Side-chain changes in a minibinder against an archaeal cofactor biosynthesis protein

The target was the dinitrogenase iron-molybdenum cofactor biosynthesis domain-containing protein from a Thorarchaeota archaeon.

Target sequence: MEPAQGLREFLFVPEHYEAVNGKMTVIAFASLGENIDSDLSPHFGRCPYYVFVELDGSNVKDVWLKRSPFINGHNPGQVPQFIANAGANVIVSGGMGWRAIDWFKQLGVTPITTQPRKIRDILDDYIAGRLQGAESCSESEEHAHGHH

Starting binder sequence: PLSVEEQARLVSAAARRMSEARRDRLLQLINRIGRESGPRARSAAKYLMRRIFQGRPSPEDAYAFLALLSPRDRREIMRFLRQ

All structures, and all judgments of whether binding rose, fell or held, were computed rather than measured.

The first candidate changed Q to R at position 54 and A to G at position 64 of the starting binder, and showed improved predicted binding. In helix 3, R54 still lay against target W64, as glutamine had, and its positive charge added a salt bridge to target D62. In helix 4, G64 nearly lost touch with target Y17, and binder Y47 and D61 also left that residue. The salt bridge was a plausible source of the gain, though neither change was tested alone. This candidate became the template.

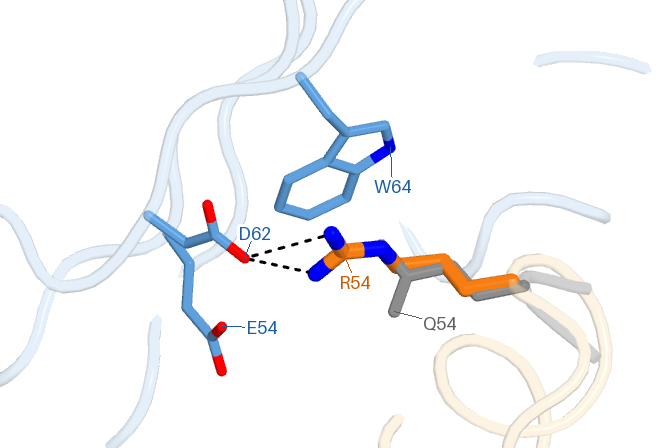
Q to R at binder position 54 beside target E54, D62 and W64, with the old side chain gray, the new one orange and target residues blue. Here and below, any dashes link polar atoms that lie close in one sampled model; the text follows the consensus of the predictions, so the two can differ.

Given D to S at position 24 and L to H at position 27, the next candidate was expected to fall far short of the template. These helix 2 residues had faced target N85, with L27 resting on it and D24 only grazing it. No reliable bound arrangement emerged, so contacts could not explain the loss.

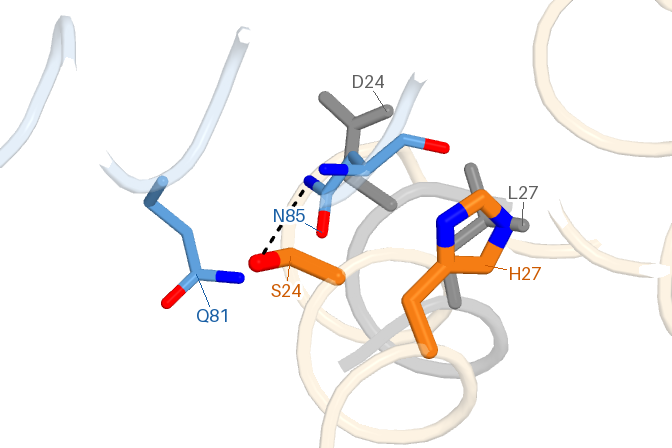
L to H at position 27 and D to S at position 24, near target Q81 and N85.

For F to M at position 53 with G to M at position 64, the prediction was a large decrease in binding. Binder F53, in helix 3, had nestled among target K66, F82, N85 and A86, whereas M53 reached only A86. A flexible chain probably filled this site less well than a flat ring. Binder M64 picked up target E18, but the template stood.

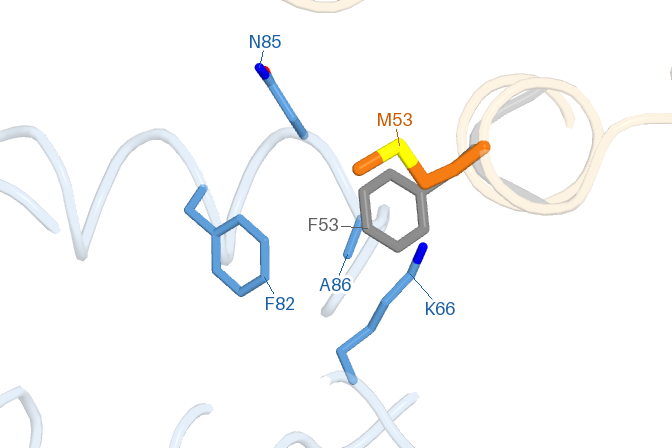
F to M at position 53, with target K66, F82, N85 and A86.

The candidate with L to A at position 27 and F to Y at position 53 showed sharply reduced binding in the model. Binder A27 still met target N85. Binder Y53 kept target K66 and A86 but lost F82 and N85, suggesting that the site accommodated an added hydroxyl poorly.

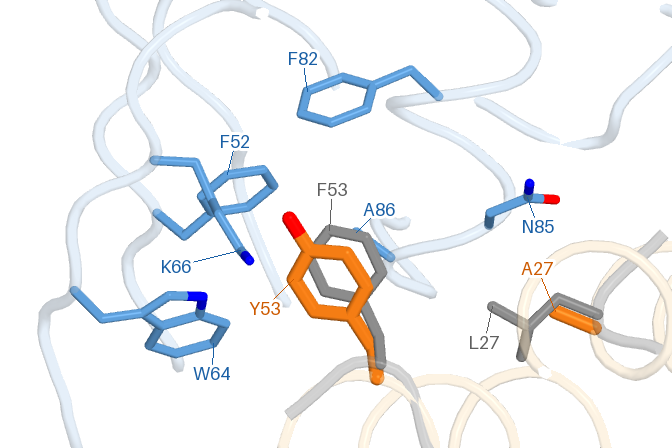
F to Y at position 53 and L to A at position 27, with target K66, F82, N85 and A86.

With R to T at position 35 and Y to M at position 63, binding was expected to be weaker than the template's. From helix 2, R35 had hydrogen-bonded to the backbone of target K105 and Q106 and lain along L107 and G108. Threonine, apparently too short, held none of these. In helix 4, Y63 had covered target F12, while M63 only brushed F10.

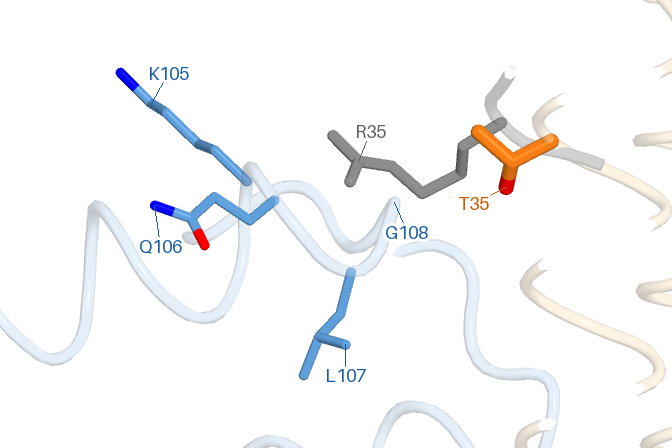
R to T at position 35, with target K105, Q106, L107 and G108.

Changing E to A at position 60 and G to L at position 64 gave a predicted increase in binding. The binder shifted on the target. Where E60 had touched target L11, A60 lay against F10 and F12 and formed a backbone-to-backbone hydrogen bond with E9. Binder L64 supplied a nonpolar surface for target H16 and V20. Helix 1 also engaged, with A8 on target F10 and R9 paired with target E9, although binder R40 lost its salt bridge to target E18. Closer nonpolar packing may have explained the gain, which belonged to the two changes jointly. This candidate became the template, carrying R54, A60 and L64.

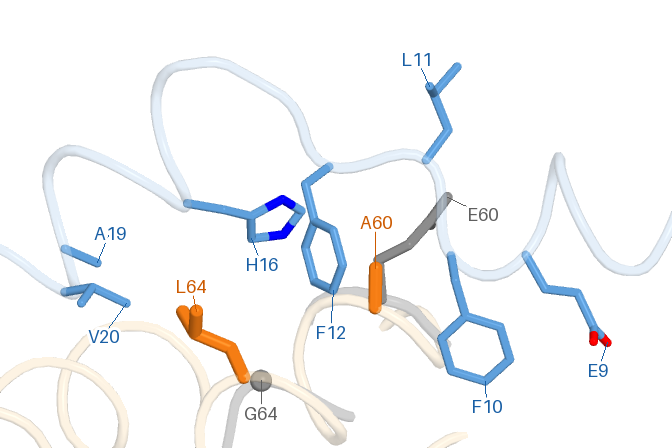
E to A at position 60 and G to L at position 64, with target E9, F10, F12, H16 and V20.

A candidate bearing S to T at position 43 and F to M at position 53 showed much weaker predicted binding. In helix 3, T43 settled on target A19, which serine had only skimmed. Binder M53 again retained just target A86, and the backbone bond from binder A60 disappeared. The repeated loss with a different partner change pointed toward a need for the ring.

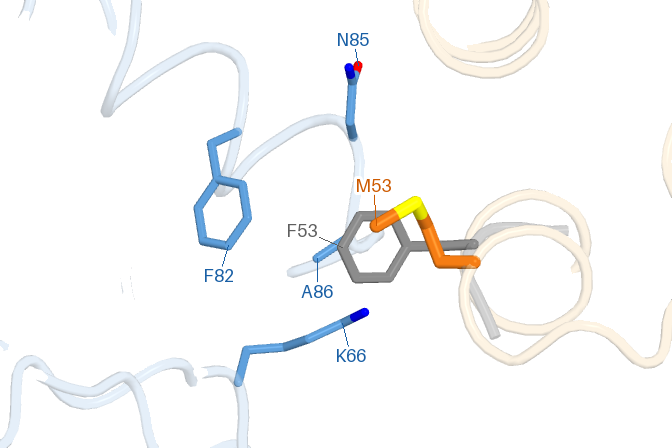
F to M at position 53, among target K66, F82, N85 and A86.

Given L to Y at position 27 and L to M at position 64, the candidate was expected to trail the template. Binder Y27 stayed on target N85, and M64 kept target H16 and V20 while adding F12. Binder A60 lost its backbone bond, but new hydrogen bonds formed elsewhere, so the contacts gave no clear explanation.

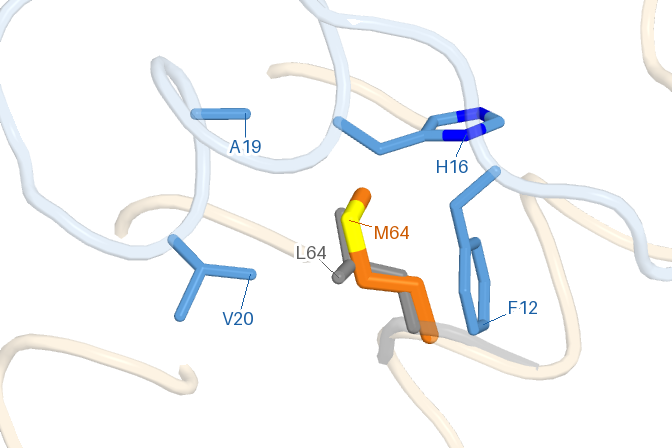
L to M at position 64, with target F12, H16, A19 and V20.

For K to R at position 46 with F to A at position 53, the computed outcome was a steep drop in binding. From helix 3, K46 had rested on target G87 and donated hydrogen bonds to the backbone of A88 and G108. R46 kept the G108 bond and touched target N89 but lost A88, perhaps because its broader tip fitted differently between the loops. Binder A53 left the phenylalanine site almost empty.

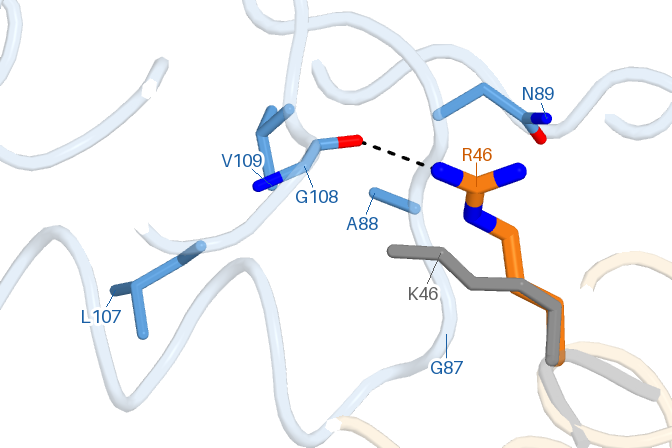
K to R at position 46, with target G87, A88, N89 and G108.

The candidate with E to L at position 5 and A to W at position 44 showed greatly reduced predicted binding. Binder A44, in helix 3, had scarcely met target A19, while W44 pressed on Y17, E18 and N21. The binder moved, and L5, A8 and R9 in helix 1 all left target F10. The bulky ring may have won its contacts by displacing others.

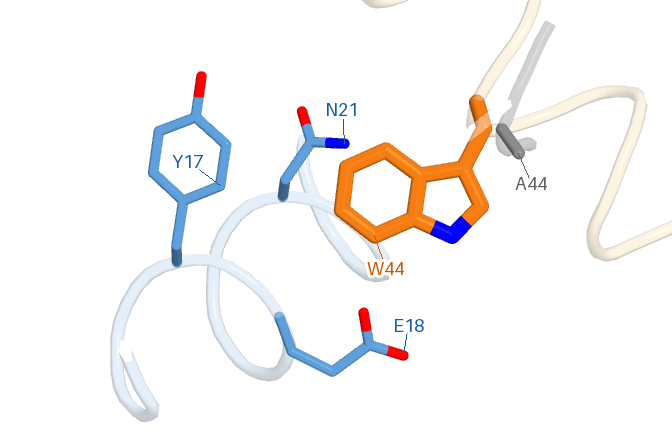
A to W at position 44, with target Y17, E18 and N21.

With R to K at position 35 and R to D at position 50, the candidate was expected to bind far less well than the template, and no dependable complex was obtained. Binder R50, in helix 3, had paired with target E54 and leaned on target W64. Aspartate would have put like charges together, and lysine might not have reproduced the backbone bonds of binder R35, but both reasons remained conjecture.

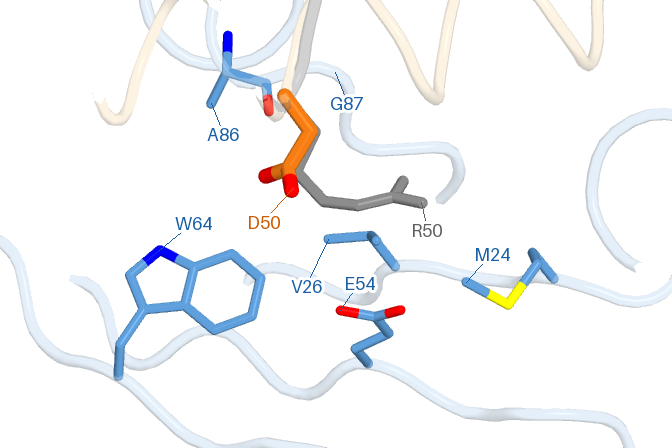
R to D at position 50, laid onto the template's pose, near target E54 and W64.

Changing K to N at position 46 and R to Q at position 54 produced a large predicted decrease. Binder N46 lost the bonds to target A88 and G108, and Q54 lost the salt bridge to target D62 and most of its contact with W64. Binder R50 took up D62, evidently without making up for the two shorter, neutral side chains.

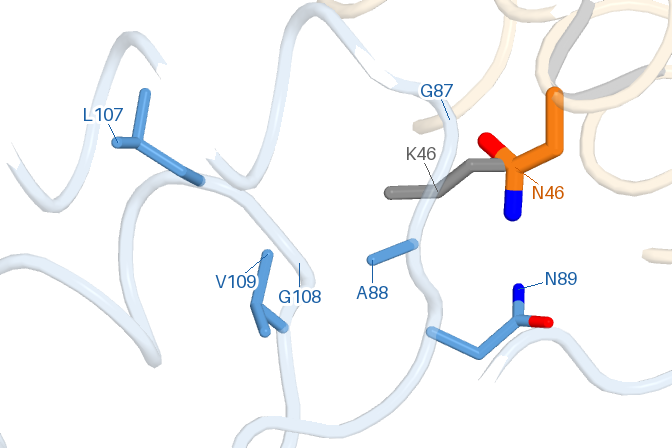
K to N at position 46, with target G87, A88, N89 and G108.

The candidate carrying E to V at position 5 and R to K at position 50 showed much poorer modelled binding. Binder K50 preserved both the salt bridge to target E54 and the contact with W64. However, binder V5 lay on target L7 instead of F10, and binder A8 and R9 also left F10. The loss could therefore have arisen at helix 1 as easily as at position 50.

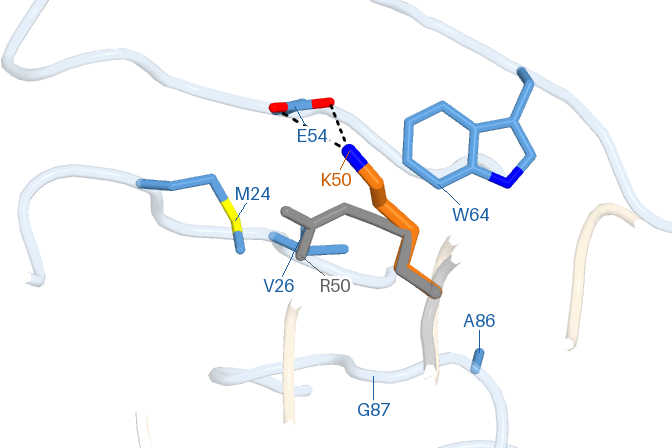
R to K at position 50, with target V26, E54 and W64.

Given R to Y at position 50 and L to Q at position 64, the candidate was expected to fall short of the template. Binder Y50 touched target V26 and E54 but could form no salt bridge. Polar Q64 exchanged target H16 and V20 for Y17 and a hydrogen bond to N21. The binder shifted, and helix 1 lost contacts with target E9 and F10, which the new ones apparently did not offset.

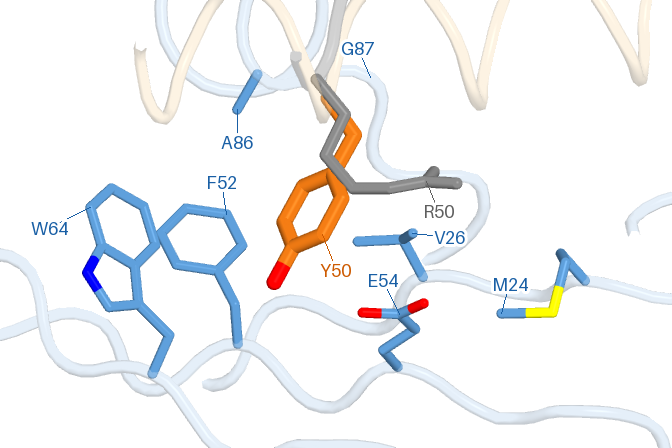
R to Y at position 50, with target V26, F52, E54 and W64.

For A to Y at position 60 with Y to W at position 63, the prediction was a large fall in binding. Both new rings touched target F10, and Y60 reached H16, but neither kept F12. The backbone bond to target E9 vanished, and binder A8 and R9 left F10. The added bulk probably kept helix 4 from sitting close to this loop.

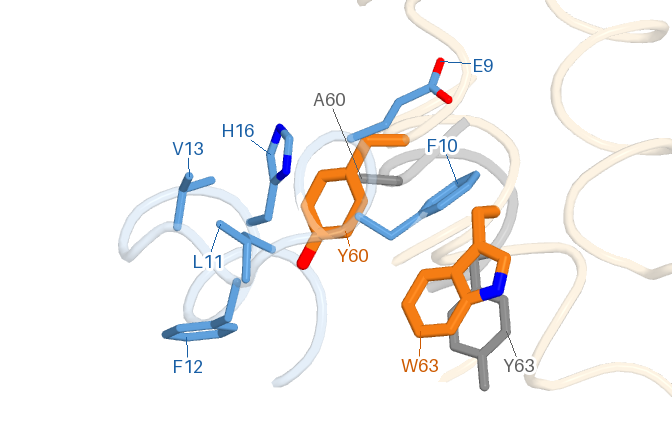
A to Y at position 60 and Y to W at position 63, with target E9, F10, F12 and H16.

The candidate with R to H at position 35 and K to Q at position 46 showed strongly reduced predicted binding. Binder H35 merely touched target G108, and Q46 hydrogen-bonded to N89 in place of A88 and G108. The binder shifted and helix 1 lost contacts. Backbone carbonyls in this region seemed to prefer long, positively charged donors.

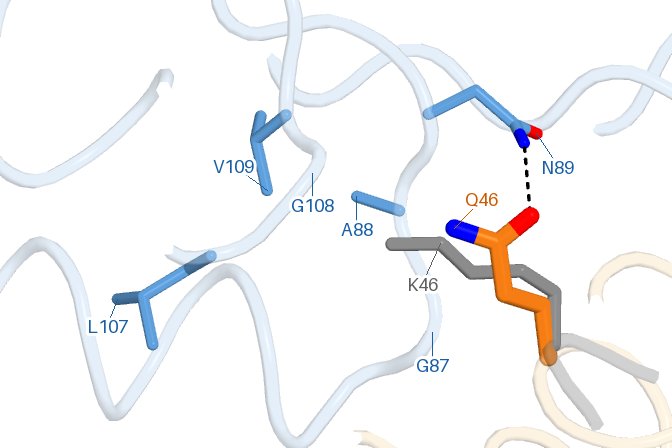
K to Q at position 46, with target G87, A88, N89 and G108.

With R to F at position 50 and R to Y at position 54, binding was expected to be far below the template's. No trustworthy arrangement was found. Neutral rings could not have supplied the arginines' salt bridges to target E54 and D62, a likely but unconfirmed cause.

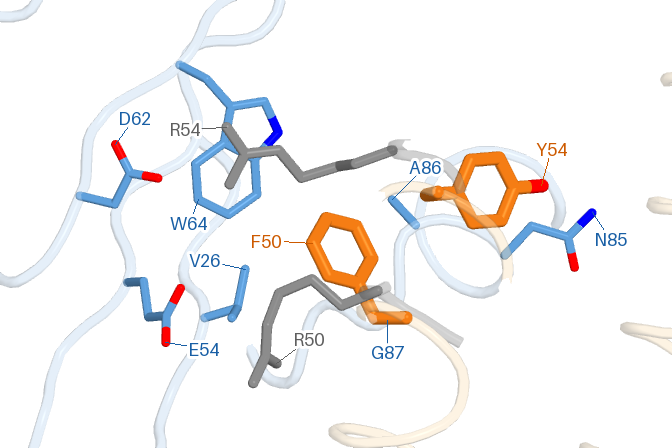
R to Y at position 54 and R to F at position 50, laid onto the template's pose, near target E54, D62 and W64.

Changing N to S at position 31 and R to S at position 54 gave a large computed decrease. From helix 2, N31 had hydrogen-bonded to the backbone of target L107, while R54 had held target D62 and W64. Neither serine made a lasting contact, presumably for lack of reach, although binder R50 again took up D62.

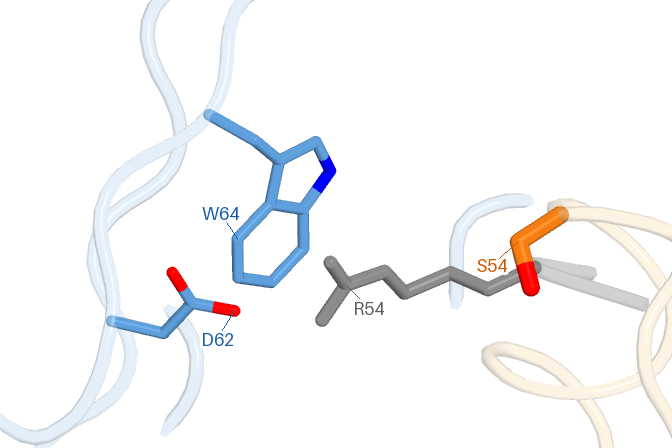
R to S at position 54, with target D62 and W64.

The candidate with R to N at position 40 and K to A at position 46 showed much lower predicted binding. In helix 3, N40 gained packing and a hydrogen bond to the backbone of target V20, which arginine had hardly touched. Binder A46 had no side-chain donor for target A88 and G108, and that loss probably outweighed the gain.

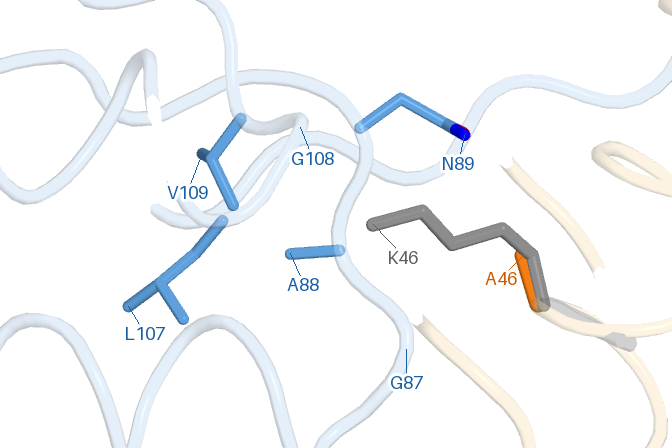
K to A at position 46, with target G87, A88, N89 and G108.

The best design overall was the sixth candidate, which differed from the start by Q to R at position 54, E to A at position 60 and A to L at position 64. Its interface was modelled with confidence, and it was predicted to bind far better than the starting binder.

Final binder sequence: PLSVEEQARLVSAAARRMSEARRDRLLQLINRIGRESGPRARSAAKYLMRRIFRGRPSPADAYLFLALLSPRDRREIMRFLRQ

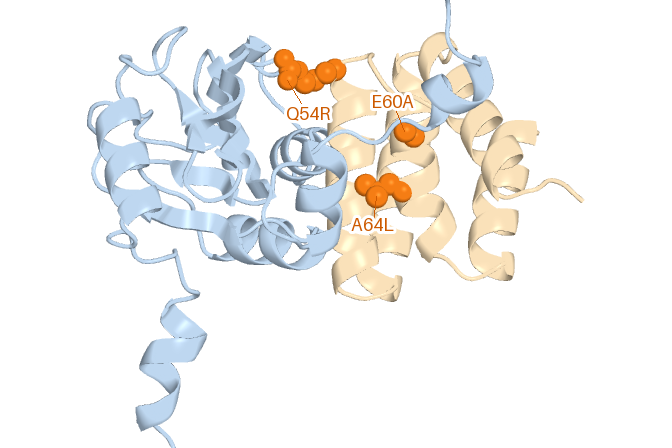
The whole final complex, with the target pale blue, the binder pale orange and side chains that differ from the start as orange spheres.

The predictions favored an interface centered on binder helix 3, with F53 among target K66, F82, N85 and A86, and arginines at 50 and 54 lying on target W64 and pairing with target E54 and D62. They also favored binder K46, R35 and N31 as hydrogen-bond donors to the target backbone at A88 and from K105 to G108. In helix 4, they favored small A60 and aromatic Y63 against target F10 and F12, and nonpolar L64 against H16 and V20, with helix 1 close enough to meet target E9 and F10.

Since changes always came in pairs, each preference was an inference. The predictions argued against replacing binder F53, even with tyrosine, against shortening or neutralizing the basic residues at 35, 46, 50 and 54, and against adding large rings at 44 or 60 or enlarging the one at 63. Even swaps between lysine and arginine appeared only in candidates predicted to bind far more weakly.